Side-chain edits in a nanobody designed against a bacterial peptidyl-prolyl cis-trans isomerase

The site on this bacterial peptidyl-prolyl cis-trans isomerase poses a problem of mixed chemistry. Aromatic and aliphatic side chains lie beside acidic and basic ones and stretches of exposed loop backbone, so a binder has to cover nonpolar surface without leaving polar groups stranded from water. The binder here is a nanobody (VHH) of 118 residues. All structures and outcomes are computed, and none has been measured in an experiment.

Target sequence: MYKFLVIILIALSFAACKKEEKAQKQEVTPAKPAQLKEIQIPDNVMTTDSGLQYIVLEEGNGVQPQKGQEVSAHYTGMLMSGKKFDSSYDRNEPIVFHVGVGEMIPGFDEGVFTMKTGEKRRLFIPSNLAYGEGGIPGVIPPNATLVFDVELVAVKQ

Starting nanobody: QVQLVESGGGLVQAGGSLRLSCAASRSSLRIVTMGWYRQAPGKQRELVADILGESSTNYADSVKGRFTIARDNAKNTAYLQMNSLKPEDTAVYYCNAVLALSPQPNLWGQGTQVTVSS

Residues are numbered sequentially along each chain, with no antibody numbering scheme. Each trial makes an edit to the baseline, the best design up to that point, and is ranked against it on predicted binding. The starting nanobody is the first baseline, and its three binding loops, CDR1, CDR2 and CDR3, all meet the target.

Trial 1. The edit p.Leu52Tyr replaces a CDR2 leucine that rests against target Phe85. The variant ranks about level with the baseline and is not kept. The tyrosine hydrogen-bonds to target Asp86 and Asp90, and the pose shifts. Binder Arg30 moves away from target Arg91, loses its salt bridge to target Glu93, and instead reaches Met104 and the Glu103 backbone of the target. The new polar contacts may simply offset those given up.

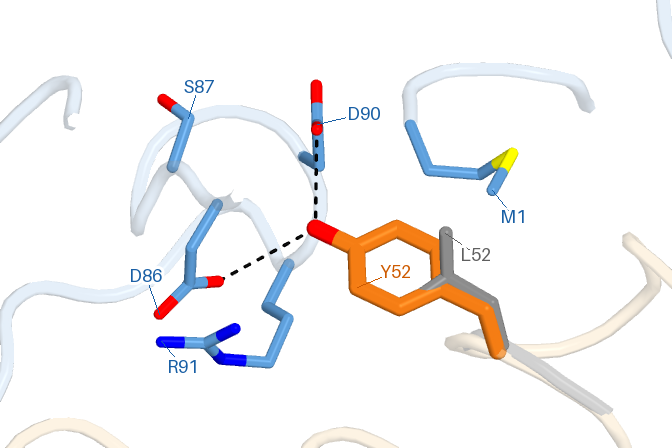
The p.Leu52Tyr site, with the old binder laid onto the new pose, shows the old side chain in gray, the new one in orange and target residues, including Asp86, Asp90 and Arg91, in blue. Each close-up shows one of several predicted models, with close polar atoms joined by dashes; the text counts only contacts that most of the models share.

Trial 2. In CDR1, p.Arg30Met removes an arginine that lies against target Arg91, Glu93 and Ile95, forms a salt bridge with that glutamate and hydrogen-bonds to the backbone of target Pro94. The ranking is essentially unchanged, and the baseline stands. In a shifted pose, the methionine touches target Asp86. Losing the salt bridge is plausibly balanced by relief from the like charge of target Arg91.

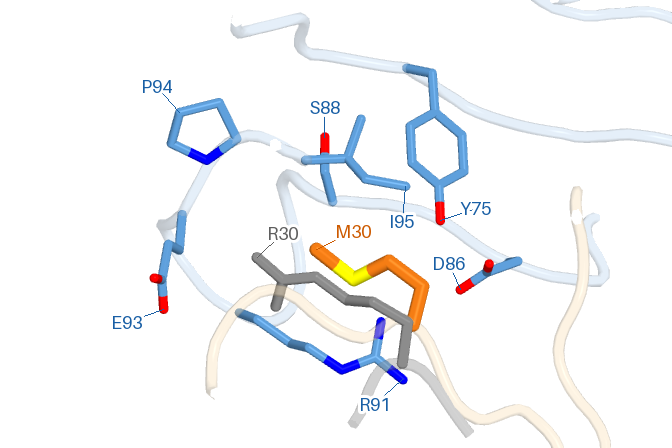
The edit p.Arg30Met is shown with target residues including Asp86, Arg91, Glu93 and Ile95.

Trial 3. The edit p.Leu101Ala shortens a CDR3 leucine that sits among target Tyr75, Met104, Ile105, Phe108 and Phe148 and shares a backbone hydrogen bond with target Ile105. This design ranks lower, so the leucine stays. The variant cannot be placed on the target with confidence, which leaves its contacts unknown. A methyl group probably leaves much of this hydrophobic pocket empty and gives the loop less to hold it in place.

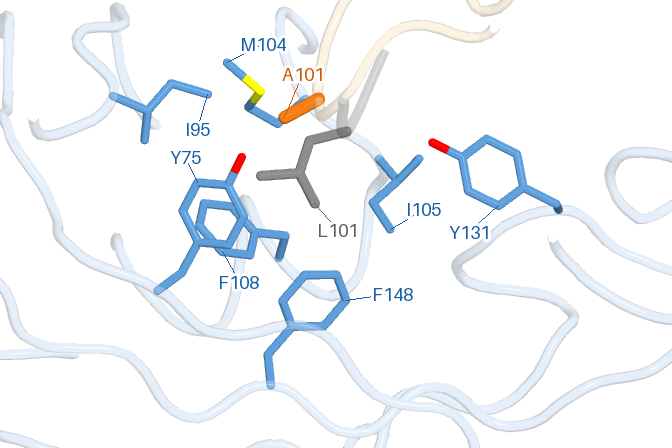
The p.Leu101Ala variant is laid onto the earlier design's pose, among target residues including Tyr75, Met104, Ile105, Phe108 and Phe148.

Trial 4. With p.Arg30Lys, a different basic side chain takes the place of the binder arginine beside target Arg91, Glu93, Pro94 and Ile95. The two designs rank about the same, and arginine is retained. The lysine forms a salt bridge with target Asp86 but is still close to the positive charge of target Arg91. Binder Leu29 gains contact with target Met104, and binder Ala100 replaces binder Val32 against target Asp86. One acidic partner appears to serve about as well as the other.

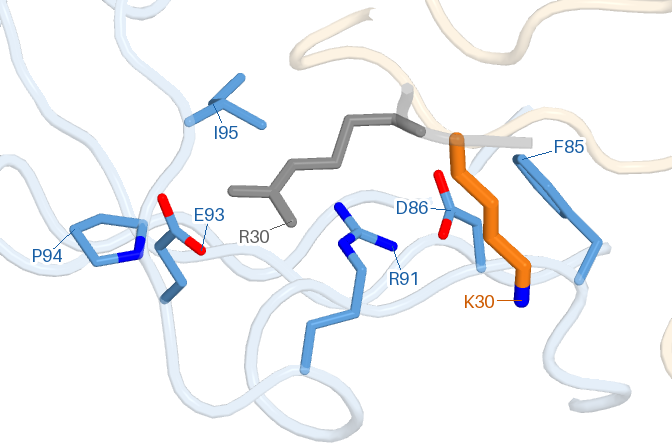
The edit p.Arg30Lys is shown with target Phe85, Asp86, Arg91, Glu93, Pro94 and Ile95.

Trial 5. The edit p.Ser102Arg changes a CDR3 serine whose backbone hydrogen-bonds to target Tyr131. The variant ranks higher and becomes the baseline. The arginine keeps that backbone bond and adds no contact of its own. Elsewhere, binder Arg30 leaves target Glu93 and Pro94 for a salt bridge with target Asp86. The local contacts do not explain the gain, although an added positive charge may suit the neighborhood of target Glu103.

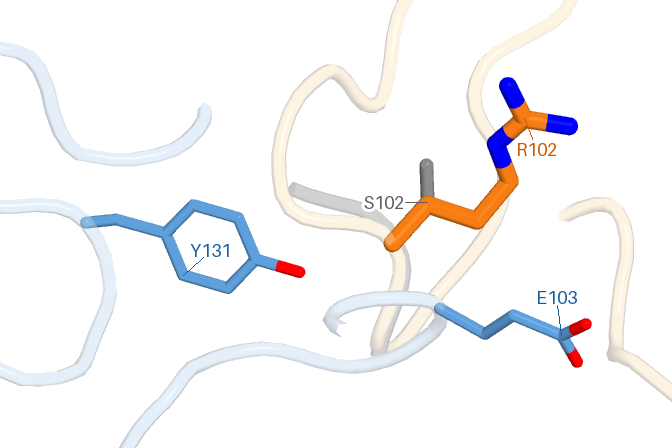
The edit p.Ser102Arg appears beside target Glu103 and Tyr131.

Trial 6. In p.Leu101Phe, an aromatic ring replaces the binder leucine that contacts target Tyr75, Met104, Phe108 and Phe148 and pairs with the backbone of target Ile105. The result ranks far lower than the baseline and is discarded. No reliable pose emerges. Taken with the alanine result, this suggests a pocket that selects for size and shape as well as hydrophobicity: a branched leucine fits where a larger, flat ring probably does not.

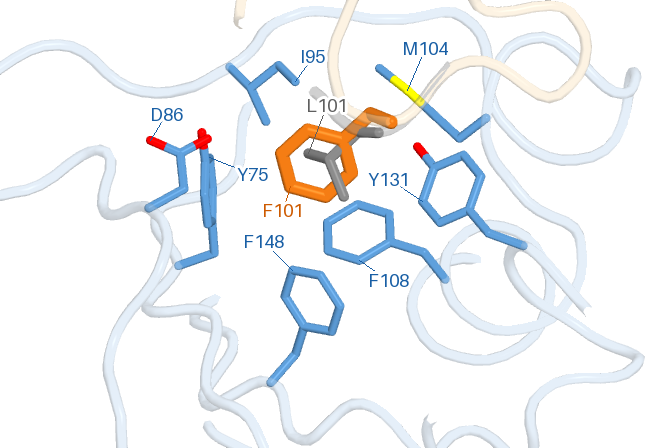
The edit p.Leu101Phe is shown among target residues including Tyr75, Met104, Phe108 and Phe148.

Trial 7. The edit p.Pro103Asn exchanges a CDR3 proline that leans on target Glu103 and Met104. This variant ranks far higher, and the edit joins p.Ser102Arg in the baseline. The asparagine hydrogen-bonds to the backbone of target Gly102, makes a backbone-to-backbone bond with target Glu103, and lies against target Met104 and Ile105. Proline has neither a backbone NH nor a polar side chain, so the likely benefit is the ability to pair with this exposed loop edge. More distant changes may also contribute. Binder Arg26 gains a salt bridge to target Glu93, and binder Leu52 meets target Gly138. Binder Arg30 loses both its salt bridge to target Asp86 and its closeness to target Arg91, while binder Pro105 leaves target Ile136.

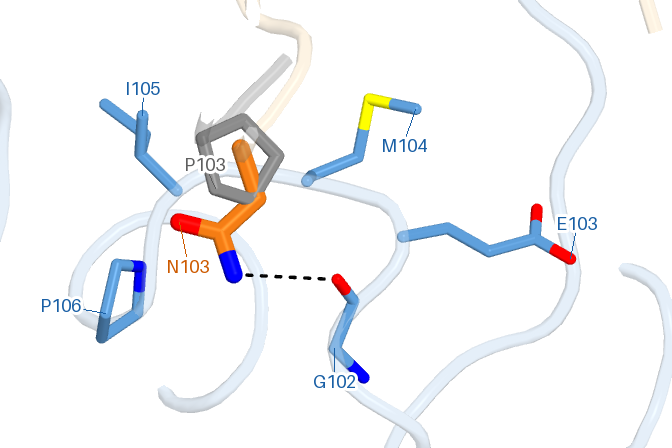
The edit p.Pro103Asn is shown along target Gly102, Glu103, Met104, Ile105 and Pro106.

Trial 8. The edit p.Ala100Leu enlarges a CDR3 alanine that only grazes target Asp86 and Tyr131. It ranks higher and is carried forward. The leucine reaches target Phe85, Asp86, Ile136 and Val139, and binder Val98 and Pro105 both regain contact with target Ile136. The larger aliphatic group probably covers a mostly nonpolar surface that alanine leaves open.

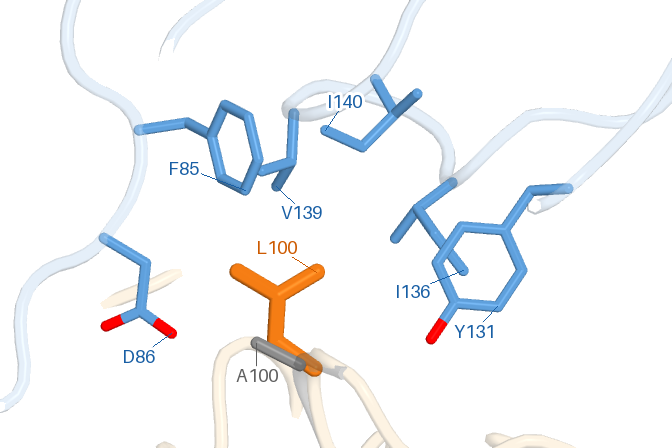
The edit p.Ala100Leu appears with target Phe85, Asp86, Tyr131, Ile136, Val139 and Ile140.

Trial 9. In CDR1, p.Ser28Thr adds a methyl group to a serine that touches target Ile95, hydrogen-bonds to the backbone of target Val96, and bonds through its own backbone to target Arg91. No clear difference in rank follows, and serine remains. Threonine preserves these interactions and also touches target Glu93. The hydroxyl and backbone common to both residues seem sufficient here.

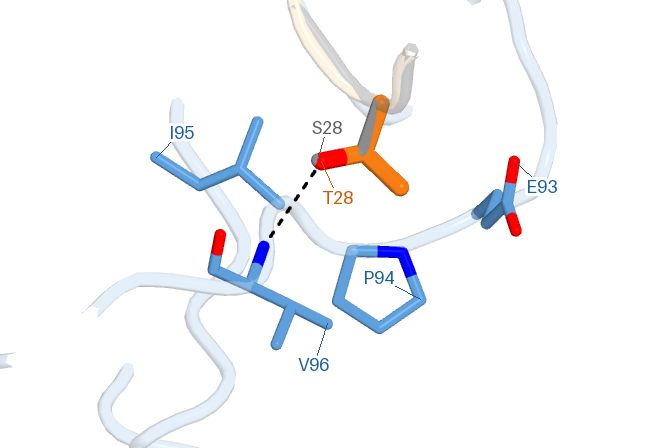
The edit p.Ser28Thr is shown with target Glu93, Pro94, Ile95 and Val96.

Trial 10. The edit p.Val98Ser puts a small polar residue in place of a CDR3 valine that sits against target Ile136. The design ranks lower and is set aside. Serine makes no consistent contact with the target. Binder Val32 and Leu100 both lose target Val139, and binder Leu52 loses target Gly138, although binder Leu100 gains target Tyr131. The spread of these changes suggests that the valine helps seat neighboring binder residues on this nonpolar target loop.

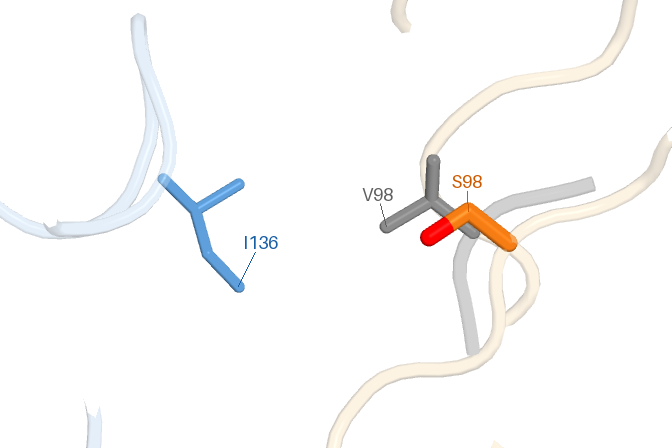
The edit p.Val98Ser appears next to target Ile136.

Trial 11. With p.Leu100Val, a shorter branched side chain replaces the binder leucine spanning target Phe85, Asp86, Ile136 and Val139. The variant ranks on a par with the baseline, which keeps its leucine. Valine retains only target Phe85 and Asp86, and binder Val98 and Pro105 lose contact with target Ile136. The advantage of leucine over alanine may therefore come mainly from covering target Phe85 and Asp86. The result also suggests that binder Val98 matters for more than its direct contact with target Ile136, which disappears here at no evident cost.

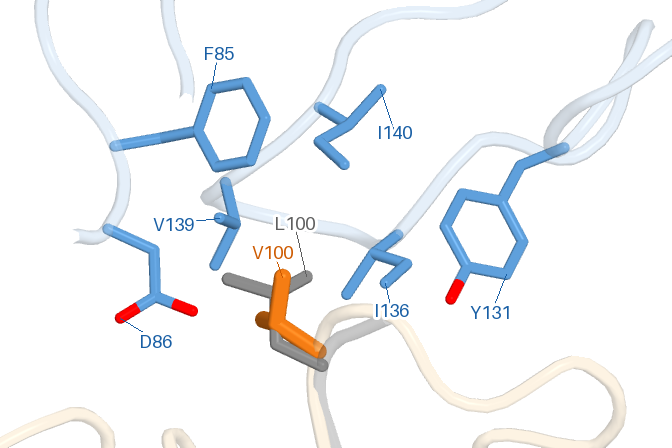
The edit p.Leu100Val is shown with target Phe85, Asp86, Tyr131, Ile136, Val139 and Ile140.

Trial 12. The edit p.Arg30Asp reverses the charge of the CDR1 arginine, which in this baseline lies against target Asp86 and hydrogen-bonds to the backbone of target Phe85. The variant ranks far lower, and arginine stays. The aspartate touches target Ile95 instead. Binder Arg26 loses its salt bridge to target Glu93, and binder Ser28 loses target Arg91 and Ile95. New contacts from binder Leu100 to target Tyr131 and from binder Arg102 to target Met104 do not compensate. Since methionine and lysine are tolerated here, albeit on an earlier baseline, the likely cause is repulsion between the new carboxylate and target Asp86 or Glu93, which would unsettle the rest of CDR1.

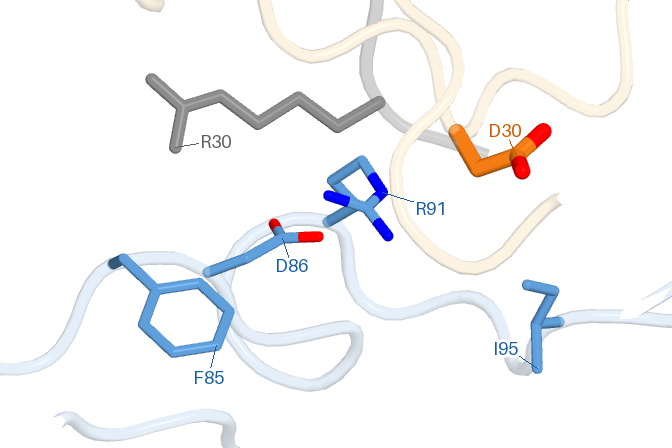
The edit p.Arg30Asp is shown with target Phe85, Asp86, Arg91 and Ile95.

Trial 13. In CDR2, p.Leu52Met replaces the leucine that now rests on target Gly138. The rank hardly moves, and the edit is not adopted. Methionine touches the same glycine. A contact with a residue that has no side chain probably places few demands on shape.

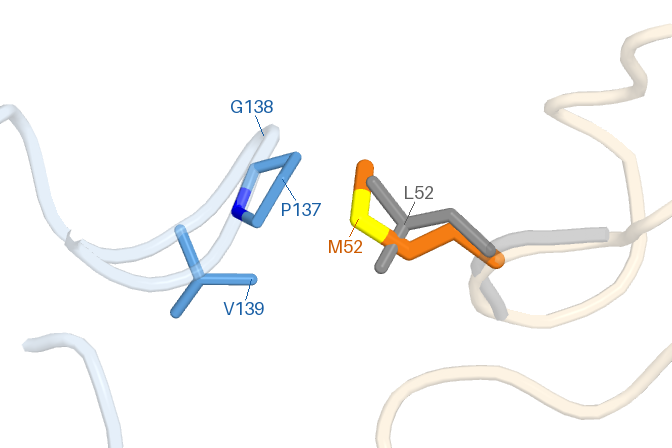
The edit p.Leu52Met appears beside target Pro137, Gly138 and Val139.

Trial 14. The edit p.Leu99Met changes a CDR3 leucine in marginal contact with target Tyr131. Neither design ranks clearly above the other, so the baseline holds. Methionine brushes the same tyrosine just as lightly. This side chain appears to lie too far toward the edge of the interface for a conservative exchange to matter.

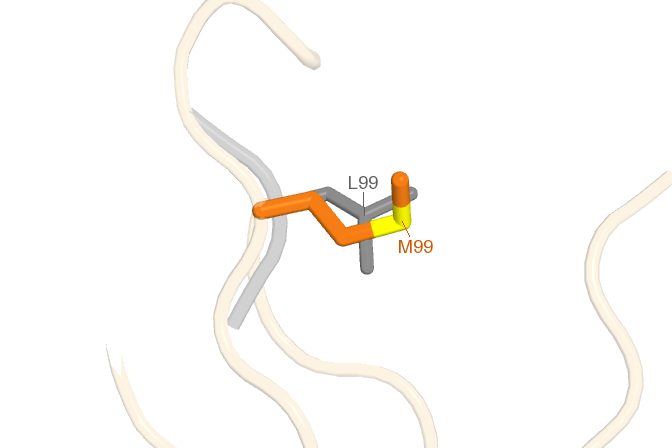
The edit p.Leu99Met is shown alone, with no target residue close enough to be drawn.

Trial 15. The edit p.Val98Asn introduces an amide where the binder valine meets target Ile136. This design ranks far lower, and valine is retained. The asparagine only skims that isoleucine, and binder Leu100 trades target Val139 for target Tyr131. That tyrosine in turn loses its hydrogen bond to the backbone of binder Arg102 and its contact with binder Pro105. As with serine, a polar group seems poorly suited to these nonpolar surroundings, and the heavier penalty may reflect a disturbance that extends further along CDR3.

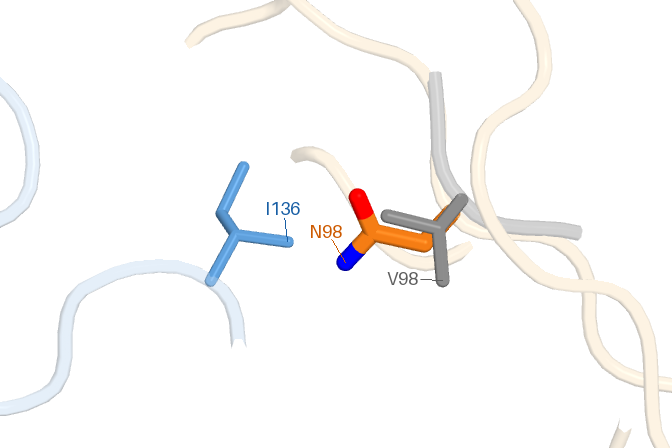
The edit p.Val98Asn is shown next to target Ile136.

Trial 16. In p.Arg102Lys, lysine replaces the CDR3 arginine whose backbone hydrogen-bonds to target Tyr131. The variant ranks about even with the baseline and is not taken up. Lysine makes the same backbone bond. The result fits the idea that positive charge, rather than anything particular to arginine, accounts for the advantage over serine, though no salt bridge is seen to support it.

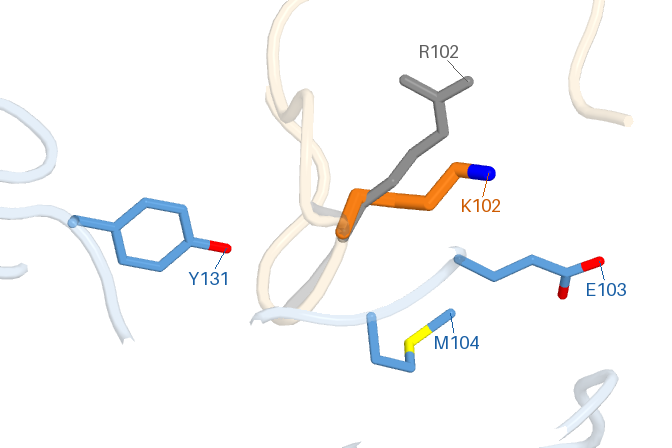
The edit p.Arg102Lys appears with target Glu103, Met104 and Tyr131.

The best design overall carries p.Ala100Leu + p.Ser102Arg + p.Pro103Asn, all in CDR3. It ranks far higher than the starting nanobody, and its interface is predicted with confidence.

Final nanobody: QVQLVESGGGLVQAGGSLRLSCAASRSSLRIVTMGWYRQAPGKQRELVADILGESSTNYADSVKGRFTIARDNAKNTAYLQMNSLKPEDTAVYYCNAVLLLRNQPNLWGQGTQVTVSS

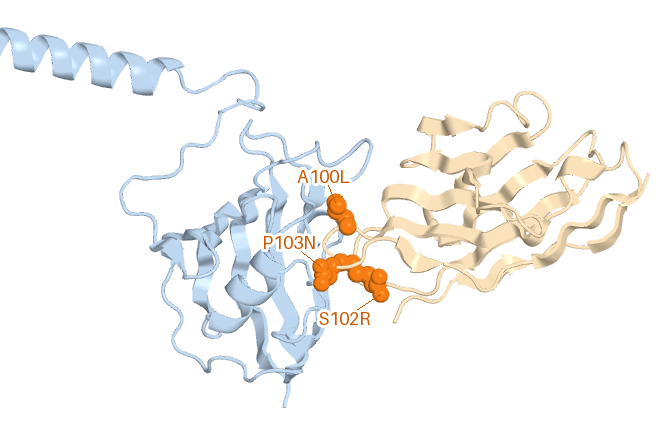
The whole final complex is shown with the target in pale blue, the binder in pale orange and the side chains that differ from the start as orange spheres.

Against this target, the predictions favor a CDR3 that combines well-fitted aliphatic side chains with hydrogen bonds involving the backbone. Binder position 101 prefers leucine, which occupies the pocket of target Tyr75, Ile105, Phe108 and Phe148. Binder position 100 suits leucine or valine over target Phe85 and Asp86, and position 98 suits a nonpolar valine beside target Ile136. At binder position 103, asparagine pairs with the backbone of target Gly102 and Glu103 and gives the largest single predicted gain. Binder position 102 favors arginine or lysine, with its backbone bonded to target Tyr131.

CDR1 supplies further polar contacts in the modelled complex: binder Arg26 pairs with target Glu93, serine or threonine at binder position 28 bonds to the backbone of target Val96, and binder Arg30 lies by target Phe85 and Asp86. Binder positions 52 and 99 tolerate the replacements tried. The predictions disfavor a binder with alanine or phenylalanine at position 101, a polar side chain at position 98, or a negative charge at position 30.